# Redesigning a Minibinder Against a Bacterial Acetyltransferase

## The Starting Design and How It Sits

The target is a sugar acetyltransferase from the bacterium *Christiangramia*; the sequence used may be only one domain of it. Its chain reads: MIDDNPEIENFQGFSVELPAEIAGNSEVVLAIGNNKIRQKLSRKLSVNFSRALIHTKAHISENIQIGDGSVVMAMAVIHPDVQIGNHSIINTGAIVEHDAVLGDFVHISPGAVVTGNAKIGEGTHIGAGATLIPGVKIGKWATIGAGAVIISDVPDYAVVVGNPGKIVKFNKTEDE

The binder is a minibinder of 76 residues, and it begins as: MRFEKDQLFATLDDDGDTLTVYLGDRPRTVELLPAAPDERNEAIVVRDPDGRITVHQLVLKGDDLRLRATYDVPFQ

Backbone model:
């Protein structure tokens, strides 16, 4: 459910107090789990973000593209021809099947299964142990609840829970 | 694309009290100041060009992210 309260516009007024002296050629790691906060900081900082970090116990197949700032945690499995954007998190034991395309600032929680040819939009969070059917398209800034089973496309900003997945509300959007 | 011997990484535990900073496979823990009940700890980790590693504890409250504390993390 999208909240149409006028204060939605005030939430776009995100404020950040940063340390004064981060040199532009510093290497920076954003230890920040919230996708939107991580996005805002990555855009405010003029620094070198680390190349994608892949845990030694992750299994990475051929022809994988993973953007800067992204991490792949232990026991995650990434199959061939997967593309993953910048600052995305592939968490412990997650499975990303062949030809899947994930945007920037995506979080695939522990044990989730993103099946072949799935497409996941920027900023979307796939909850722990959730399963997507092959070829499903998940929009941007969506939230898939833990253990949900997604059998049809999910629109931008939707919050989906259950098996089969049902939209229960929509996340707040940035007003223009 | 590849791990480097001294690649920088960090993880914050679920309750936000302990940050583990890695330089390659060498861990260092930082105990953060506790967040208030309506706040959440976040962190950024900086390696400057001289190789010094600093942790900046940030506190998220609503849509405001404020610097709370800064920690030096010695690896040598």
């Amino acid at each position: 459910m999208i909240d149409d309260n006028p204060e939605i516009e005030n939430f776009q007024g995100f404020s950040v107090e940063l340390p004064a002296e981060i040199a532009g050629n510093s290497e920076v790691v954003l230890a920040i789990g919230n996708n939107k906060i991580r996005q805002k900081l990555s855009r405010k900082l003029s620094v070198n973000f680390s190349r994608a970090l892949i845990h030694t116990k992750a299994h990475i197949s051929e022809n994988i593209q993973i953007g800067d700032g992204s991490v792949v945690m232990a026991m995650a499995v990434i199959h061939p021809d997967v593309q993953i954007g910048n600052h995305s998190i592939i968490n412990t034991g997650a499975i990303v099947e062949h030809d899947a395309v994930l945007g920037d600032f995506v979080h695939i929680s522990p044990g989730a299964v993103v099946t072949g040819n799935a497409k996941i939009g920027e900023g979307t969070h796939i909850g722990a142990g959730a399963t997507l059917i092959p070829g499903v398209k998940i929009g941007k800034w969506a939230t898939i609840g833990a253990g949900a089973v997604i059998i049809s496309d999910v629109p931008d900003y939707a919050v989906v829970v259950g098996n089969p997945g049902k939209i229960v509300k929509f996340n707040k959007t940035e007003d223009e | 694309m590849r791990f480097e011997k001294d690649q920088l990484f960090a993880t914050l535990d679920d309750d936000g009290d302990t940050l583990t900073v890695y330089l390659g496979d060498r861990p260092r823990t930082v105990e953060l100041l506790p967040a208030a009940p309506d706040e959440r700890n976040e962190a950024i980790v900086v390696r400057d060009p001289d190789g010094r590693i600093t942790v900046h504890q940030l506190v998220l409250k609503g849509d405001d992210l404020r610097l709370r504390a800064t920690y030096d993390v010695p690896f040598q």

Every structure and every judgment of binding here comes from computation, not from a laboratory measurement.

The starting design lies against the target strand to strand. In binder strand 4, Ala43, Val45 and Arg47 pair through their backbones with the target's Ala31, Val29 and Glu27. In binder strand 6, Leu65 and Leu67 pair in the same way with the target's Ser15 and Glu17. Nonpolar side chains fill in around this frame: binder Ile44 rests on the target's Leu30, Leu60 on Ile37, and Phe9 on Leu53 and Val71. Each candidate below is compared with the working design, the best one so far.

## Strand 2, Position 22

The first candidate carries Tyr22Glu. Tyr22 of the binder has no steady contact with the target. The candidate is a better predicted binder, and Glu22 enters the working design. Yet Glu22 makes no steady contact either. Elsewhere, binder Ile44 gains the target's Leu41 while binder Val46 loses Val28, so the contacts do not clearly explain the gain.

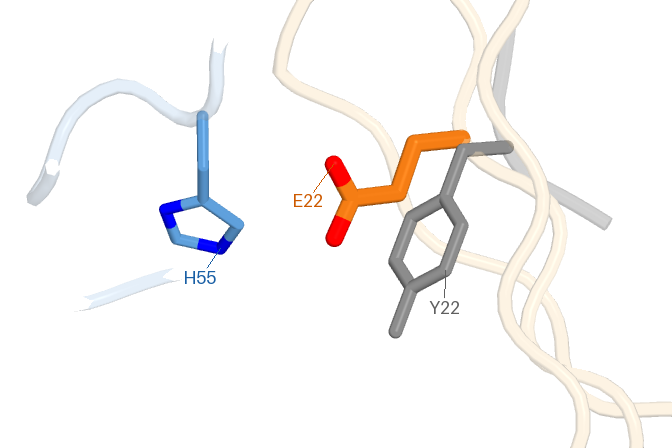
Tyr22Glu in the binder, with the old side chain in gray, the new one in orange and the target's His55 in blue. Here and below, any dashes link polar atoms that lie close in one sampled model; only those that persist from model to model count as bonds in the text.

## Strand 4 and the Loop at Position 63

The next candidate joins two neighbors, Ala43Val/Ile44Ser. Ala43 pairs through its backbone with the target's Ala31, and Ile44 packs against the target's Leu30 and Leu41. The predicted effect is strongly negative, and the working design stays as it was. The model no longer settles on a reliable bound arrangement, so there are no new contacts to read. Small, polar serine probably suits the nonpolar leucines badly, but the two changes are not separated.

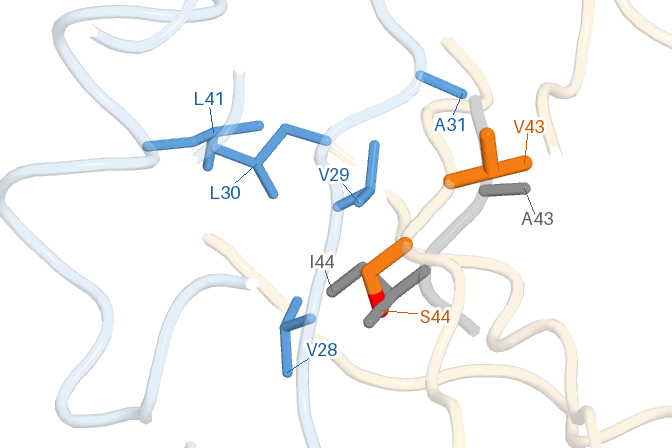
Ala43Val/Ile44Ser in the binder, near the target's Val28, Val29, Leu30, Ala31 and Leu41.

Arg40Gln swaps a charged side chain for a neutral one at a position with no steady target contact. The candidate is predicted to bind about as well as the working design, which is kept. Gln40 finds no steady contact either, which fits a residue that matters little to the interface.

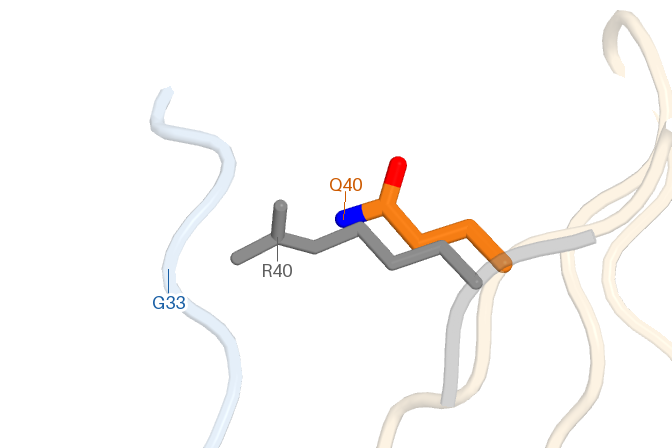
Arg40Gln in the binder, near the target's Gly33.

Ile44Asp/Asp63Asn returns to position 44 and adds a loop residue. Ile44 still covers the target's Leu30 and Leu41, while Asp63 pairs through its backbone with the target's Ser15. This is a far poorer predicted binder, and it is set aside. Again the model gives no dependable placement. A charged aspartate facing two leucines is a likely cause, though the change at 63 came with it and cannot be cleared by this candidate alone.

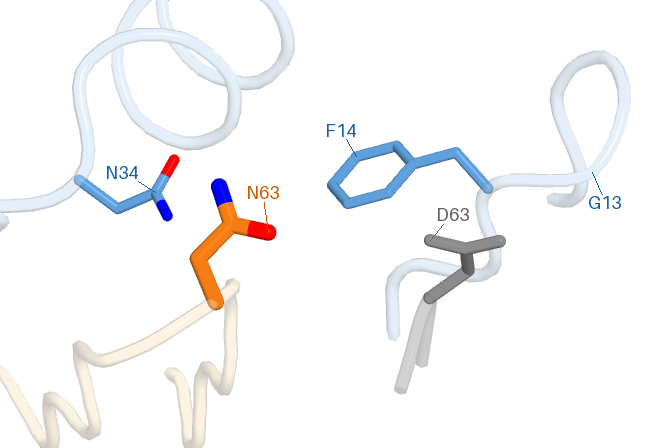
Asp63Asn in the binder, laid onto the earlier design's pose, near the target's Gly13, Phe14 and Asn34.

## The N-Terminal Loop and Strand 1

Phe3Arg/Leu8Trp alters the binder's first segment. Phe3 only grazes the target's Ile54 and Thr56, and Leu8 packs on the target's Val29. The candidate is a better predicted binder, and both changes are carried forward. Arg3 now packs on Thr56. Trp8 keeps Val29, adds Leu53 and Glu27, and hydrogen-bonds to Glu27. Tryptophan's large aromatic surface and polar ring nitrogen plausibly suit this mixed patch, but the share owed to each change is unknown.

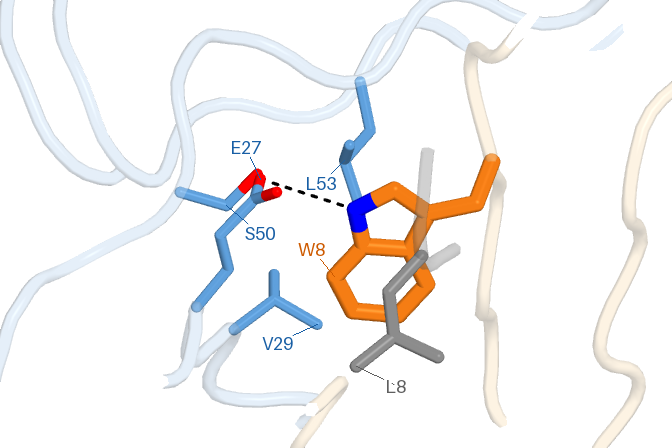
Leu8Trp in the binder, near the target's Glu27, Val29, Ser50 and Leu53.

## Strands 1 and 6

Phe9Tyr/Leu67Tyr places a tyrosine on each of two strands. Phe9 packs among the target's Leu53, Ile54, His55, Val71 and Met73; Leu67 packs on Glu17 and bonds to it through its own backbone. The predicted effect is positive, and both tyrosines join the working design. Tyr9 keeps its neighbors except Met73. Tyr67 pairs backbone to backbone with Glu17 and spreads onto Leu18 and Pro19. The wider aromatic contact at 67 may help, but the pair was tested only together.

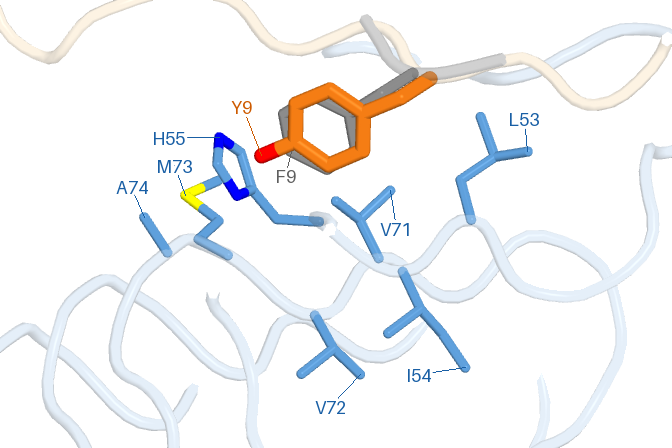
Phe9Tyr in the binder, near the target's Leu53, Ile54, His55, Val71, Val72, Met73 and Ala74.

Tyr67Arg then tests one of those positions by itself, replacing the side chain that covers the target's Glu17, Leu18 and Pro19. The candidate comes out level with the working design, and Tyr67 is retained. Arg67 touches the same area only lightly, and the backbone pairing with Glu17 is lost at both 65 and 67. Arginine's positive charge near negative Glu17 may offset part of that loss.

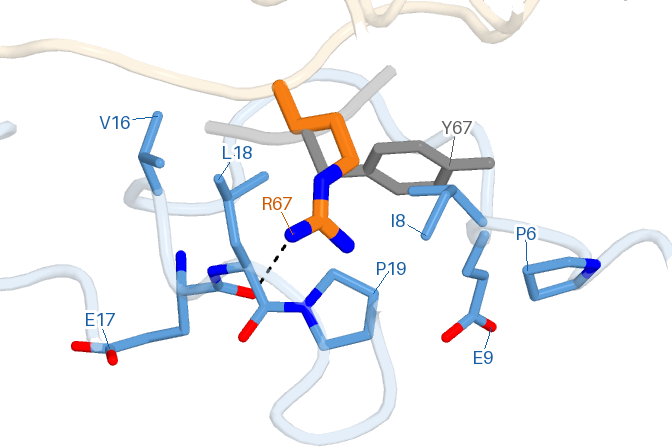
Tyr67Arg in the binder, near the target's Pro6, Ile8, Glu9, Val16, Glu17, Leu18 and Pro19.

Thr11Ala trims a strand 1 residue that lightly brushes the target's Met73. It is a better predicted binder, and Ala11 is carried forward. Ala11 packs properly on Met73, and binder Glu22 now hydrogen-bonds to the target's His55, although Val46 loses Val28. A small, fully nonpolar side chain probably sits more comfortably beside methionine.

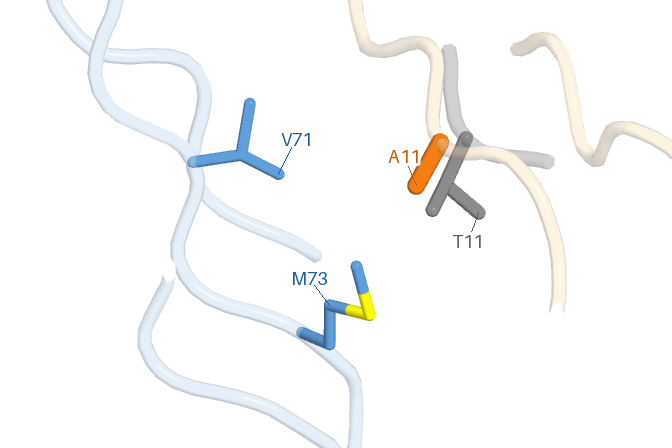
Thr11Ala in the binder, near the target's Val71 and Met73.

## Strands 4 and 5 and the Loop at Position 49

In Val46Ala/Leu58Tyr, the old Val46 packs on the target's Ile22 and the old Leu58 on its Leu18. The prediction is essentially unchanged, and neither change is kept. Ala46 still reaches Ile22, and the side chain of Tyr58 hydrogen-bonds to the backbone of Glu17. Against this, binder Tyr67 gives up its pairing with Glu17 and its hold on Leu18. Gains and losses may roughly cancel.

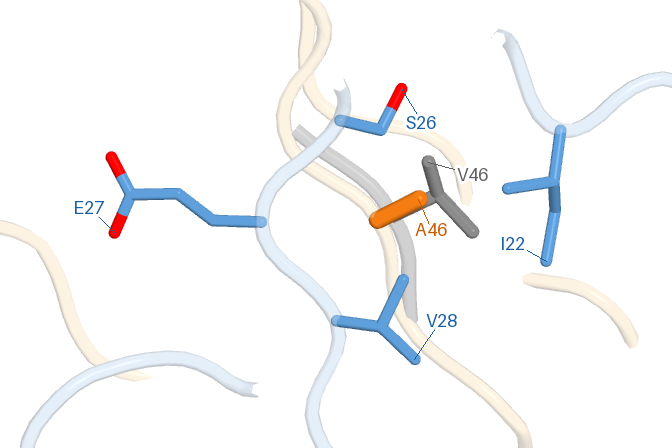
Val46Ala in the binder, near the target's Ile22, Ser26, Glu27 and Val28.

Glu42Asp/Pro49Glu affects both ends of strand 4. The side chain of Glu42 bonds to the backbone of the target's Gly33 and packs on Ile32, while Pro49 packs on the target's Asn25. The candidate is a far poorer predicted binder, and the working design stands. No trustworthy bound arrangement emerges. Aspartate is shorter than glutamate and may not reach as well, but the added charge at 49 could equally be at fault.

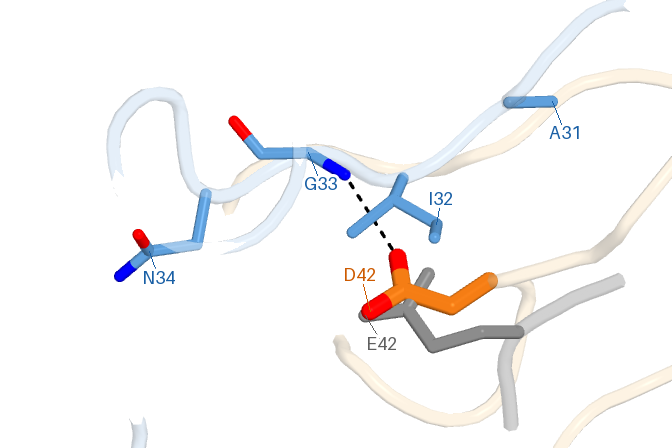
Glu42Asp in the binder, near the target's Ala31, Ile32, Gly33 and Asn34.

## The Loops at Positions 63 and 14

Asp63Ser changes only the loop residue whose backbone pairs with the target's Ser15. The predicted effect is neutral, and Asp63 remains. Ser63 keeps that pairing, and its side chain adds a hydrogen bond to the backbone of Gly13. Since the backbone contact survives, the side chain here may be of minor importance.

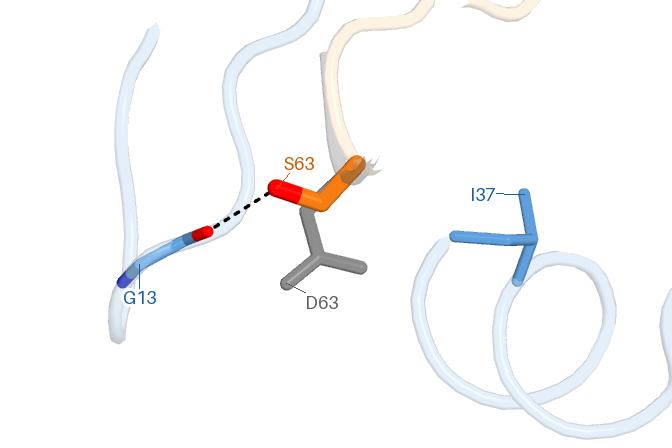
Asp63Ser in the binder, near the target's Gly13 and Ile37.

Asp14Asn alters a loop residue that skims the target's Asn91, His107 and Pro110. The candidate is neither better nor poorer to any clear degree, so Asp14 stays. Asn14 hydrogen-bonds to Asn91 and Val46 regains Val28, but Glu22 loses its bond to His55. One polar contact may simply be traded for another.

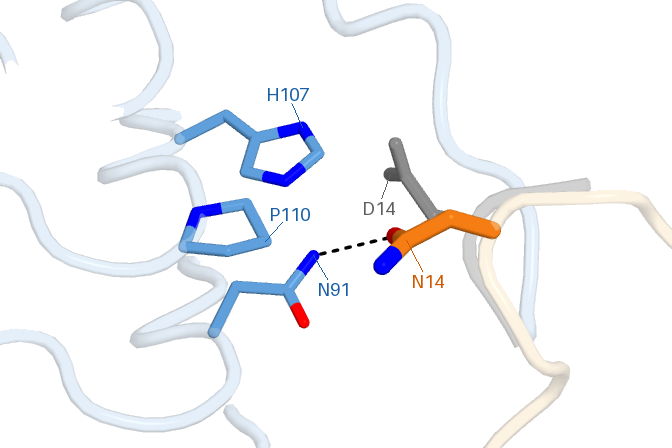
Asp14Asn in the binder, near the target's Asn91, His107 and Pro110.

## Strands 1 and 6, Revisited

Trp8Leu/Asp72Glu restores the original residue at position 8 and lengthens an acidic one at 72. Trp8 bonds to the target's Glu27 and packs on Glu27, Val29, Ser50 and Leu53; Asp72 has no steady contact. The predicted effect is strongly negative, and the working design is unchanged. Leu8 holds only Val29, and Glu72 touches nothing steadily. The loss of tryptophan's broad, partly polar contact is the likelier reason, though the pair is not separated.

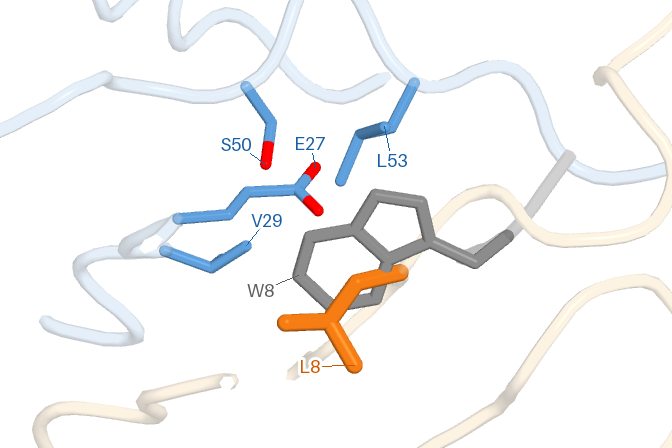
Trp8Leu in the binder, near the target's Glu27, Val29, Ser50 and Leu53.

Ala11Lys/Leu65Trp puts larger side chains on two strands. Ala11 packs on the target's Met73; Leu65 packs on Phe14 and Val16 and pairs through its backbone with Ser15 and Glu17. This is a far poorer predicted binder, and it is not adopted. Lys11 still meets Met73, but Trp65 shifts toward Ile37, Lys40, Leu41 and Lys44 without the backbone pairing. The whole binder moves, and Trp8 loses Glu27. The bulk of Trp65 may force the shift, but the part played by Lys11 is unresolved.

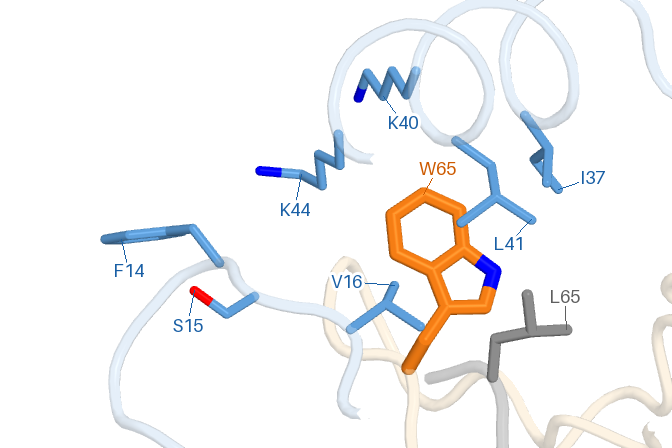
Leu65Trp in the binder, near the target's Phe14, Ser15, Val16, Ile37, Lys40, Leu41 and Lys44.

Tyr9Met stands alone. Tyr9 packs on the target's Leu53, Ile54, His55, Val71 and Met73. The candidate is a much poorer predicted binder, and Tyr9 is kept. Met9 holds Leu53, Ile54 and His55 but loses Val71 and Met73. Methionine lacks an aromatic ring, and that probably costs it part of this surface.

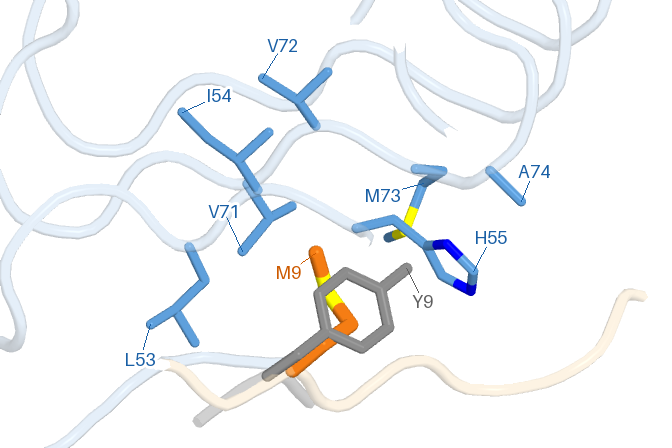
Tyr9Met in the binder, near the target's Leu53, Ile54, His55, Val71, Val72, Met73 and Ala74.

## The Final Design

The best design overall is the working design that came out of Thr11Ala. It combines Phe3Arg, Leu8Trp, Phe9Tyr, Thr11Ala, Tyr22Glu and Leu67Tyr, and is a far better predicted binder than the start. Its sequence is: MRREKDQWYAALDDDGDTLTVELGDRPRTVELLPAAPDERNEAIVVRDPDGRITVHQLVLKGDDLRYRATYDVPFQ

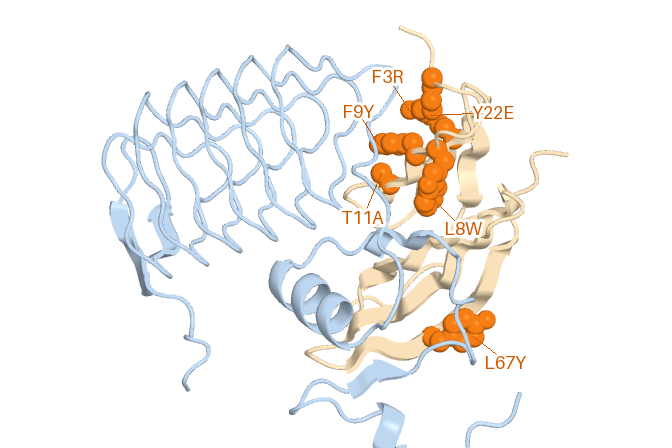
The whole final complex, with the target in pale blue, the binder in pale orange and the side chains that differ from the start as orange spheres.

## What This Target Wants from a Binder

The predictions favor a binder that keeps two strands paired with the target: strand 4, through positions 43, 45 and 47, against Ala31, Val29 and Glu27, and strand 6, through position 65, against Ser15 and Glu17.

Position 44 faces Leu30 and Leu41 and appears to need a nonpolar side chain; serine and aspartate both accompany large predicted losses, each alongside a second change. Leucine is the safer choice at 65, where tryptophan came with a shifted pose.

On strand 1, position 9 favors an aromatic residue, and methionine alone is much poorer. Position 8 seems to favor tryptophan, which meets both Glu27 and its nonpolar neighbors, although it was never tested by itself. Position 11 favors small, nonpolar alanine over threonine beside Met73.

Glutamate is favored over tyrosine at 22, for reasons the contacts leave open. Positions 14, 40, 63 and 67 look more forgiving: asparagine, glutamine, serine and arginine, respectively, make little predicted difference there. Changing 42 and 49 together is best avoided, since the predictions do not show which of the two does the harm.